We began with an antibody Fv against the LCCL domain of human vitrin.

The target: TVPQINCDVKAGKIIDPEFIVKCPAGCQDPKYHVYGTDVYASYSSVCGAAVHSGVLDNSGGKILVRKVAGQSGYKGSYSNGVQSLSLPRWRESF

The starting design: VH: QVQLVQSGAEVKKPGASVKVSCKAFGYTFTIYGIHWVRQAPGQGLEWVGWILPDIGLTNYAQKFQGRVTMTRDTSISTAYMELSRLRSDDTAVYYCAREFTYKEGKTIWGQGTMVTVSS VL: DIQMTQSPSSVSASVGDRVTIACRASESISNDLNWYQQRPGKAPQLLIYAASKLGSGVPSRFSGSGSGTDFTLTINSLQPEDFATYYCQQTNSWPRTFGGGTKLEIK

Computed backbone of the complex, before any changes:
């Protein structure tokens, strides 16, 4: 079965380089930190980033995540009701 | 309601260090990054660096690397910038600034802290 | 580091005039450019973000345009309170960098 996670779970806390999880409703809240646009630092909420990117809406759902290499910078933006933040270098993205 | 309040003016001799504080009010301190920007008398704005209060992650302009340290104390919602081995061309007003948010539609700046370095 | 070049360094104009200030980046910064106004003795205040979007409470006589490397700030119908220095800042890359500033003096 697909594991359900909370809105505050960060991609960096999940060891698998590729995973499927179920996100609950309500993950657009700014307390669930998101860093980047389209490509996110792994210090970001999985489910918050899903809403920011438009893959999910605020009602939640299943999402496939693939981790990728870190970037030297991440640009914050406002998308789909979520304000993501800027971050300089981070070691891992998704 | 949202504001940043900085420590008072400092006078220092060359070779000393200075630590400027920046206390946040009216928002959750850990969410947003804090930039430090300085302005020498009659001169333009110069970016010094940035800190993410949540985890203490920093990024410094190359010019200050090795001389600047940015820290924070989340229990009192305060960011700090320490500059060491001061020289006369470090004389400036030092500002802290919180990054832009769509809620406020603006950046938030402290009032500035004058640091004077003279022999 | 991305260098930001502002021109002119100063401009003198009358109330009611239209003033244009230029900012050029040493490499493409997309639309990741802010404009700030700084009145004497005060901290800077945001005017424009994302090259063209007005900050909160900023009068509509201010406008920004441009993308890539060339950007402009325009003040239509200059008012006495617009006496200030204006700075551009790129937010595309780390470190952040400012232009040298443009001092606007009202005749």
């Amino acid at each position: 079965t697909v594991p359900q996670i909370n809105c505050d779970v960060k991609a960096g806390k999940i060891i698998d380089p590729e995973f499927i999880v179920k996100c609950p409703a309500g993950c657009q809240d700014p307390k669930y930190h998101v860093y980047g646009t389209d490509v996110y630092a792994s210090y970001s909420s999985v489910c918050g980033a899903a809403v920011h990117s438009g893959v999910l809406d605020n009602s939640g759902g299943k999402i496939l995540v693939r981790k990728v290499a870190g970037q030297s910078g991440y640009k914050g933006s406002y998308s789909n009701g979520v304000q993501s933040l800027s971050l300089p270098r981070w070691r891992e993205s998704f | 309601q949202v504001q940043l309040v900085q420590s008072g003016a400092e006078v220092k001799k060359p070779g000393a260090s200075v630590k400027v504080s920046c206390k946040a009010f009216g928002y959750t301190f850990t969410i947003y990054g804090i930039h430090w920007v300085r302005q020498a008398p009659g001169q333009g704005l110069e970016w010094v660096g940035w800190i993410l209060p949540d985890i203490g992650l920093t990024n410094y302009a190359q010019k200050f690397q090795g001389r600047v340290t940015m820290t924070r104390d989340t229990s009192i919602s305060t960011a700090y910038m320490e500059l060491s081995r001061l020289r006369s061309d470090d004389t400036a007003v030092y500002y802290c600034a919180r990054e832009f948010t769509y809620k406020e539609g603006k950046t938030i700046w402290g009032q500035g802290t004058m640091v004077t370095v003279s022999s | 580091d991305i260098q930001m070049t502002q021109s002119p360094s100063s401009v003198s104009a009358s109330v009611g005039d239209r003033v244009t200030i230029a900012c050029r980046a040493s490499e493409s910064i997309s639309n990741d450019l802010n404009w700030y106004q700084q009145r004497p003795g005060k901290a800077p205040q945001l005017l424009i973000y994302a090259a063209s979007k007005l900050g909160s409470g900023v009068p509509s006589r201010f406008s920004g345009s441009g993308s890539g490397t060339d950007f402009t700030l325009t003040i239509n119908s200059l008012q006495p309170e617009d006496f200030a220095t204006y700075y551009c800042q790129q937010t595309n890359s780390w470190p952040r960098t400012f232009g040298g500033g443009t001092k606007l003096e009202i005749k």

Every structure and outcome here was computed, with nothing measured at the bench. Numbering runs sequentially along each chain, and binder residues are always labelled heavy or light.

The antibody sat mostly on loops. Light W94 lay against target S86, L87 and P88, while heavy W50, I55 and L57 together covered target P88, W90 and their neighbours. Heavy Y32 touched target L85, heavy Y102 reached target Y78 and Q83, and light D32 formed a salt bridge with target K75. This was our first reference, meaning the best design so far.

## Design 1: light 94

With light W94→M, the binder's predicted hold on the target loosened sharply. The tryptophan had spanned target S86 through P88. The variant could not be placed reliably, so we can only infer that a flexible methionine was a poor substitute for that broad ring.

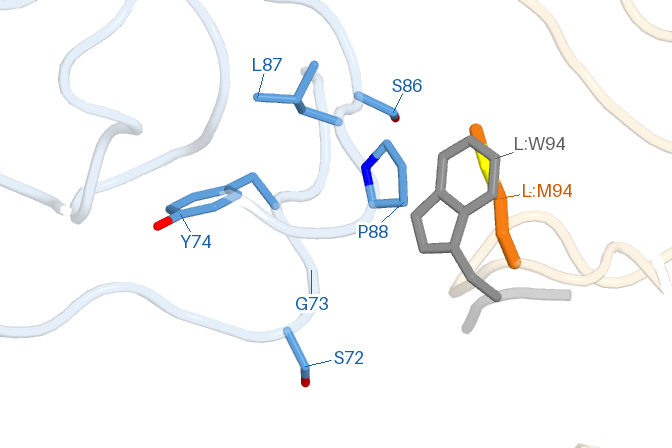
Light W94→M near target S86, L87 and P88, with the old side chain gray, the new orange and the target blue. Dashes in these pictures mark polar contacts in a single prediction; a bond that most other predictions lack is treated as absent in the text.

## Design 2: heavy 101, light 91

In silico, affinity improved with heavy T101→L and light T91→D, and this became the reference. Leucine packed against target Q83, which threonine had only grazed. Aspartate gave an idle position a salt bridge to the positively charged target K75. Either could have helped, and neighbouring contacts shifted too.

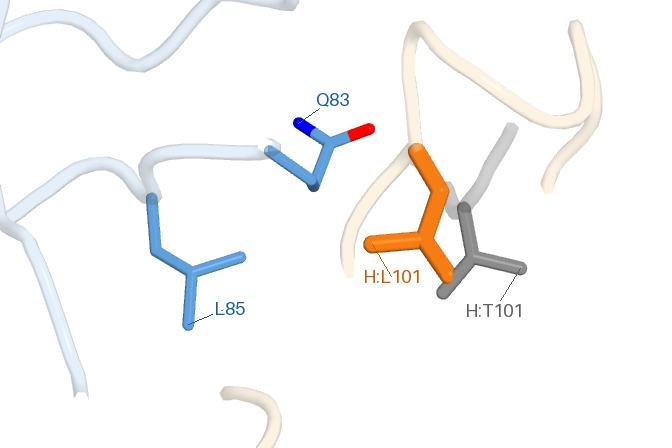
Heavy T101→L beside target Q83 and L85.

## Design 3: heavy 57 and 103

Heavy L57→M with heavy K103→Y made the antibody a weaker predicted binder. Methionine kept leucine's contacts with target P88 and W90 but lost L87. Tyrosine leaned on target Q83, whereas lysine had lain against Y78. Light D32 also lost its salt bridge, so the blame could not be assigned.

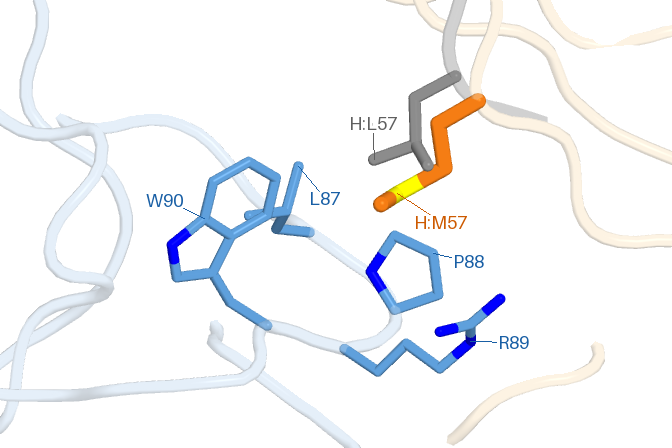
Heavy L57→M beside target L87, P88 and W90.

## Design 4: heavy 101 and 103

Taken together, heavy L101→T and heavy K103→F appeared to disfavor modelled binding. Phenylalanine preserved lysine's contacts and added packing on target Q83, but threonine scarcely reached that glutamine, and heavy E99 let go of target L85 and S86. Losing leucine's bulk was a plausible cause, though not isolated.

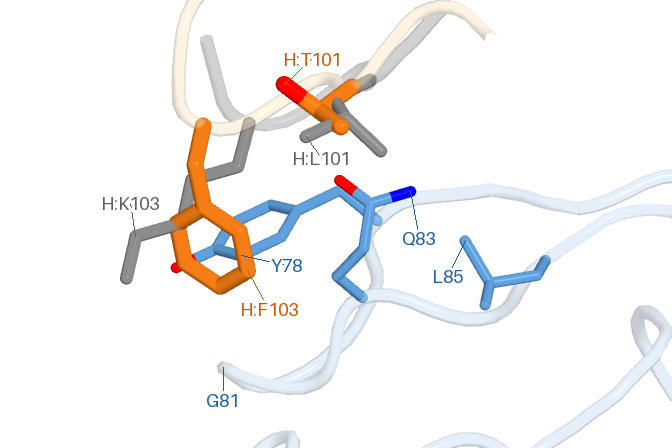
Heavy L101→T and K103→F near target Y78, Q83 and L85.

## Design 5: heavy 101 and 105

Compared with the reference, the binder carrying heavy L101→I and heavy G105→P showed essentially no change in predicted affinity, and neither was kept. Isoleucine met target Q83 as leucine had, suggesting either hydrophobic side chain could serve. Neither glycine nor proline engaged the target steadily.

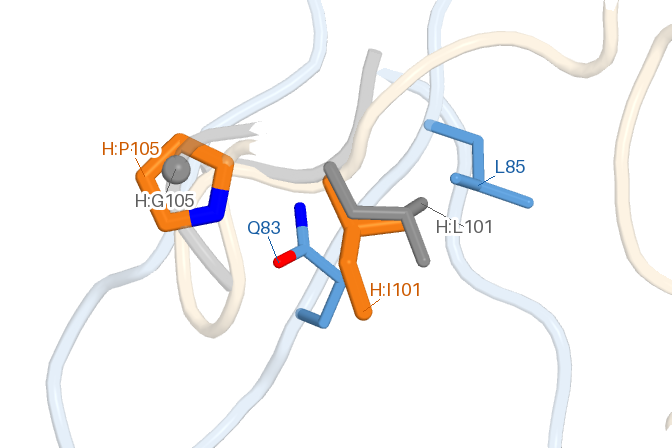
Heavy L101→I and G105→P with target Q83 and L85.

## Design 6: heavy 32 and 103

With heavy Y32→F and heavy K103→R in place, the binder was predicted to underperform the reference slightly. Phenylalanine still rested on target L85, and arginine retained the packing on target Y78 and the backbone hydrogen bond to Q83. The contacts did not explain the small decline.

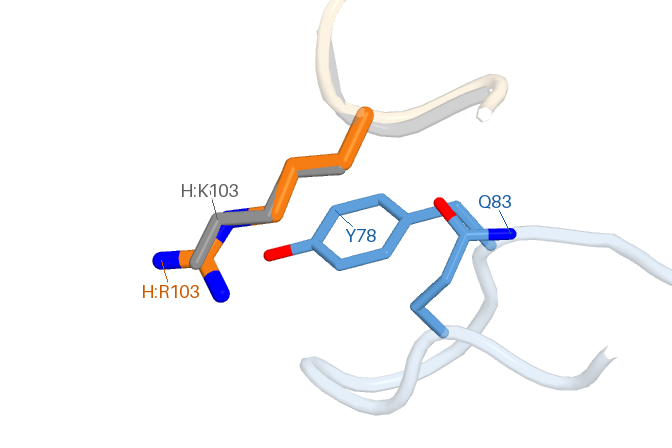
Heavy K103→R beside target Y78 and Q83.

## Design 7: heavy 54, light 91

With heavy D54→E and light D91→T, the computed hold loosened. The longer glutamate kept the hydrogen bond to target Y43 and added one to H33, while threonine gave up the salt bridge to target K75. That loss may have outweighed the gain.

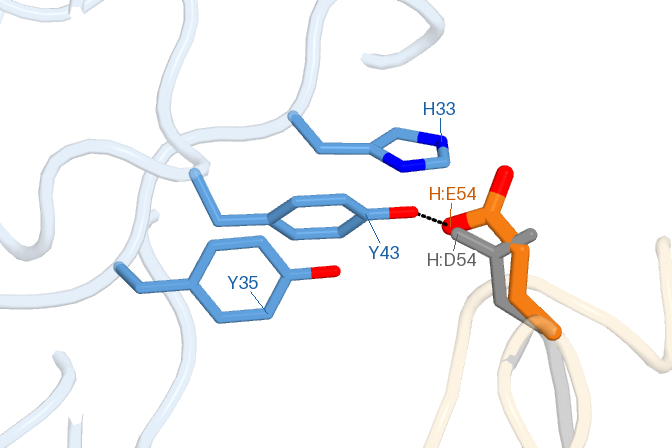
Heavy D54→E among target H33, Y35 and Y43.

## Design 8: light 32

In silico, the light D32→Y variant was on par with the reference, which stayed. Tyrosine still packed against target K75, but that lysine lost its salt bridges to light 32 and light D91. Light N92 picked up packing and a hydrogen bond with it, perhaps compensating.

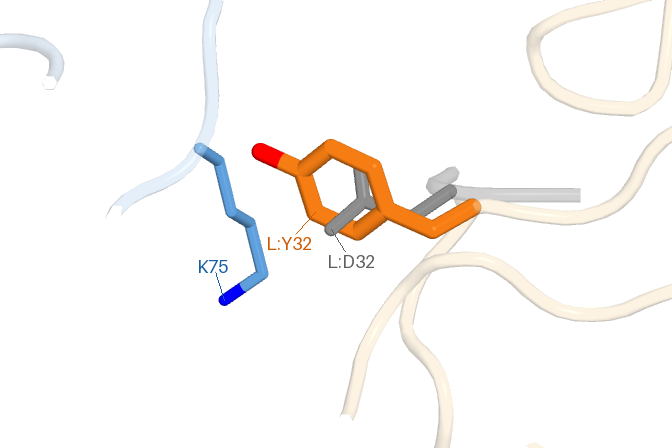
Light D32→Y beside target K75.

## Design 9: heavy 54

Heavy D54→V made no real difference to predicted binding and was set aside. Aspartate's hydrogen bond to target Y43 gave way to valine packing against target H33, suggesting that this position did not require an acid.

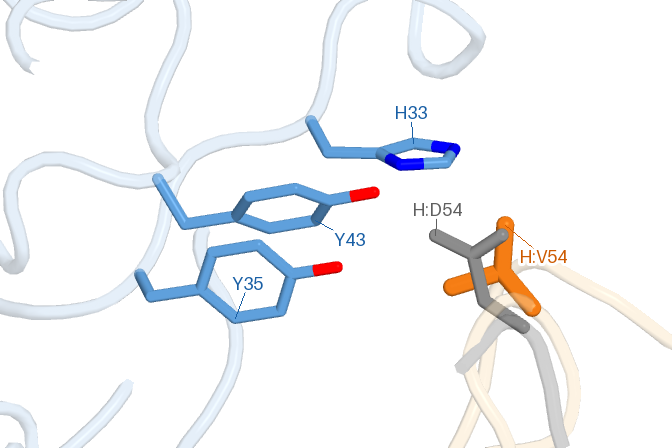
Heavy D54→V among target H33, Y35 and Y43.

## Design 10: heavy 103

On its own, heavy K103→M appeared neutral for modelled binding, so lysine stayed. Methionine preserved the contact with target Y78 and the backbone hydrogen bond to Q83. Lysine's long carbon chain probably mattered more than its charge.

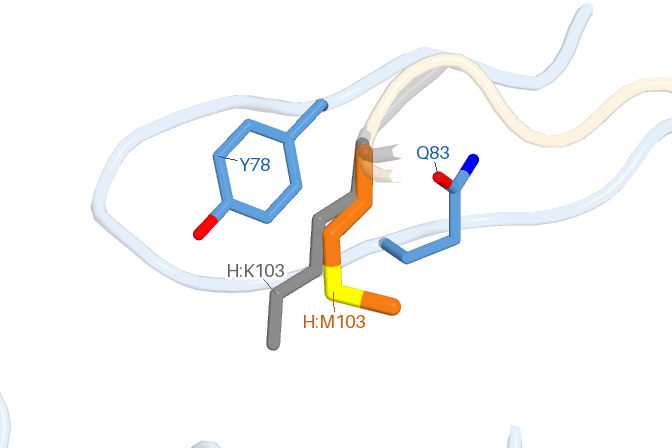
Heavy K103→M beside target Y78 and Q83.

## Design 11: heavy 102

Compared with the reference, the binder carrying heavy Y102→E showed a gain in predicted affinity and replaced it. Tyrosine had covered target G76 through Y78 and hydrogen-bonded to K75. Glutamate kept the packing on target Y78 and the backbone bond to Q83, and added a hydrogen bond to Y78's backbone. That bond, or negative charge near target K75, may have been worth more than aromatic coverage.

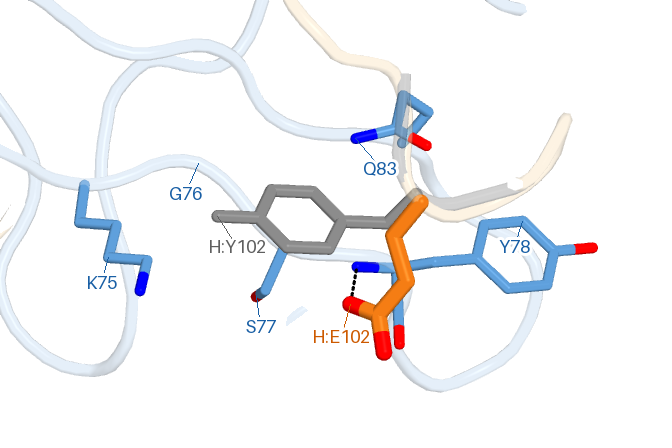
Heavy Y102→E along target K75 through Y78, with Q83.

## Design 12: heavy 57 and 100

With heavy L57→Y and heavy F100→L in place, the binder was predicted to outbind the reference slightly, and both were carried forward. Tyrosine retained leucine's packing on target L87, P88 and W90 and added a hydrogen bond to the backbone of R89. Heavy 100 made no lasting contact before or after, though an indirect contribution remained possible.

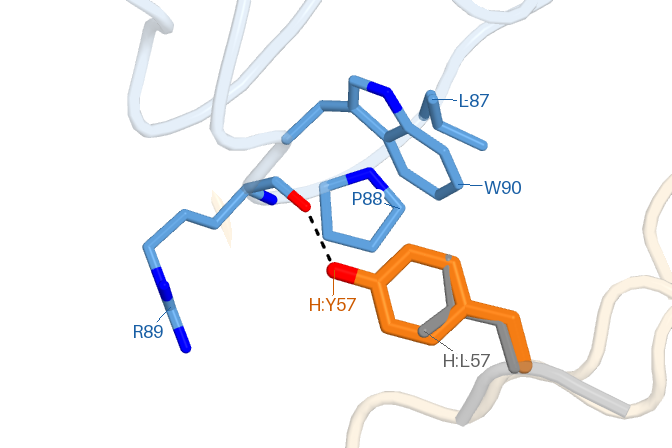
Heavy L57→Y beside target L87 through W90.

## Design 13: light 91

With light D91→T, the predicted hold loosened. Threonine lost aspartate's packing and salt bridge with target K75, and light R96 lost its hydrogen bond to target S86. Here the aspartate's value was isolated, and pairing with the lysine's charge was the likely reason.

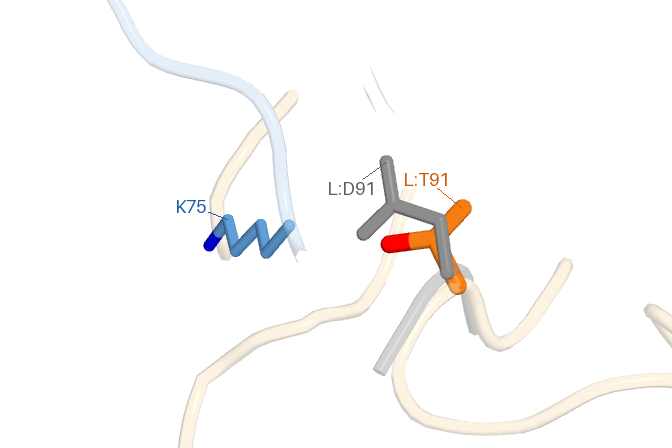
Light D91→T beside target K75.

## Design 14: heavy 102, light 91

In silico, affinity declined steeply with heavy E102→S and light D91→Q. Serine kept glutamate's hydrogen bonds but no longer packed against target S77. Glutamine still touched target K75, without a salt bridge. Removing both acids near that lysine may have cost more than neutral polar contacts could repay.

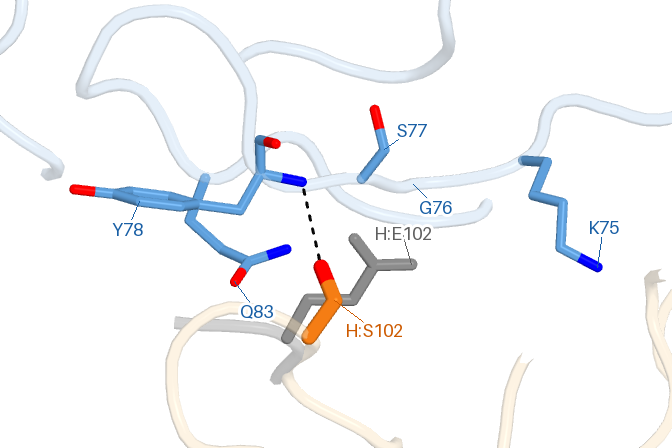
Heavy E102→S near target K75, S77, Y78 and Q83.

## Design 15: light 91 and 94

Light D91→T with light W94→M made the antibody a far weaker predicted binder. Gone were the acid facing target K75 and the ring across target S86 through P88. No trustworthy arrangement emerged to inspect, but each substitution had already hurt alone.

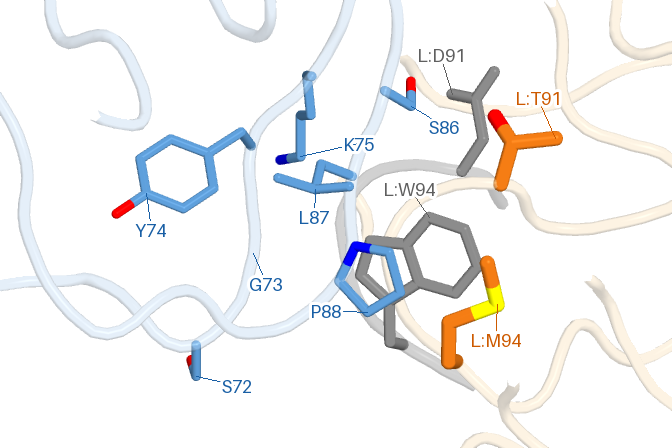
Light D91→T and W94→M near target K75 and S86 through P88.

## Design 16: heavy 32, light 91

Taken together, heavy Y32→D and light D91→Q appeared to disfavor modelled binding strongly. Aspartate hardly reached target L85, where tyrosine had packed, and a small charged group is ill suited to leucine. Glutamine this time held no stable contact with target K75. Both losses probably contributed.

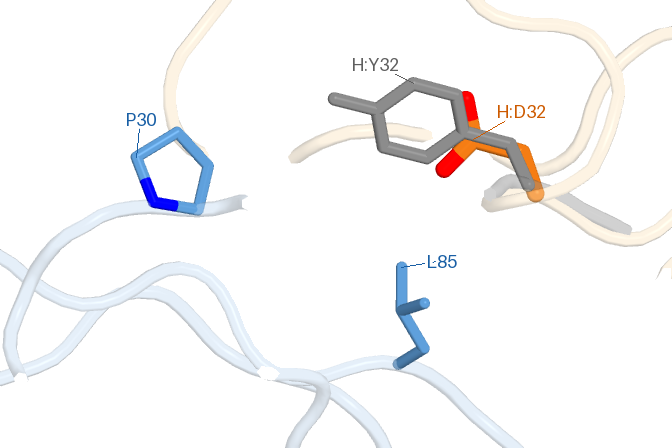
Heavy Y32→D near target P30 and L85.

## Design 17: heavy 57 and 101

Compared with the reference, the binder carrying heavy Y57→L and heavy L101→I showed a loss of predicted affinity. Both positions kept their packing, but the hydrogen bond to target R89's backbone disappeared. Since isoleucine had been tolerated in design 5, suspicion fell on losing the tyrosine, although neither was tested alone.

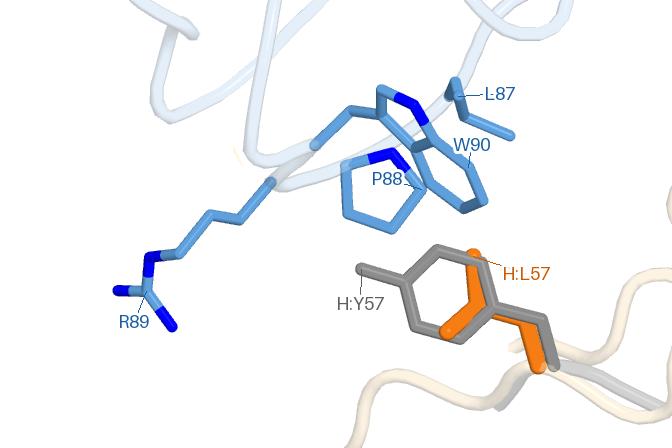
Heavy Y57→L beside target L87 through W90.

## What the predictions favored

The best overall was design 12, predicted to bind far better than the start. It carried heavy L57→Y, F100→L, T101→L and Y102→E, plus light T91→D.

Its sequence: VH: QVQLVQSGAEVKKPGASVKVSCKAFGYTFTIYGIHWVRQAPGQGLEWVGWILPDIGYTNYAQKFQGRVTMTRDTSISTAYMELSRLRSDDTAVYYCARELLEKEGKTIWGQGTMVTVSS VL: DIQMTQSPSSVSASVGDRVTIACRASESISNDLNWYQQRPGKAPQLLIYAASKLGSGVPSRFSGSGSGTDFTLTINSLQPEDFATYYCQQDNSWPRTFGGGTKLEIK

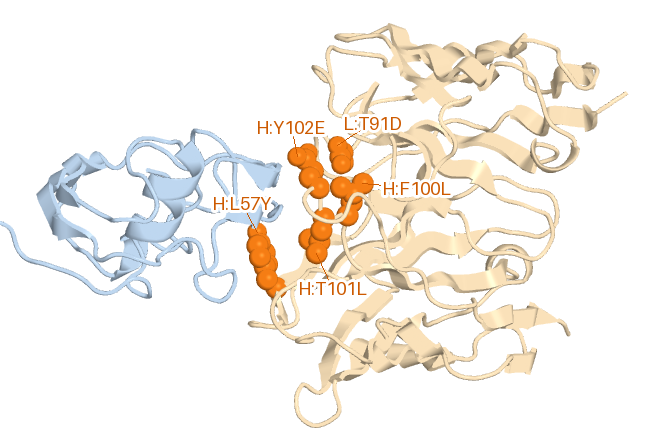
The final complex, with the target pale blue, the binder pale orange and side chains changed from the start as orange spheres.

So what did this target want? Along its loop from L85 to W90, the predictions favored aromatic rings: most clearly tryptophan at light 94 and, on evidence from paired substitutions, tyrosines at heavy 32 and 57. Around target K75 through Y78 they favored acids, aspartate at light 91 and glutamate at heavy 102, each supported by a single substitution. Facing target Q83 and Y78, they leaned toward a branched hydrophobic residue at heavy 101 and a slender lysine or methionine at heavy 103.

There was some freedom, since light 32 accepted tyrosine and heavy 54 accepted valine. The predictions argued against methionine at light 94, against neutralizing light 91, especially together with heavy 102, and, more tentatively, against aspartate at heavy 32 or an aromatic ring at heavy 103.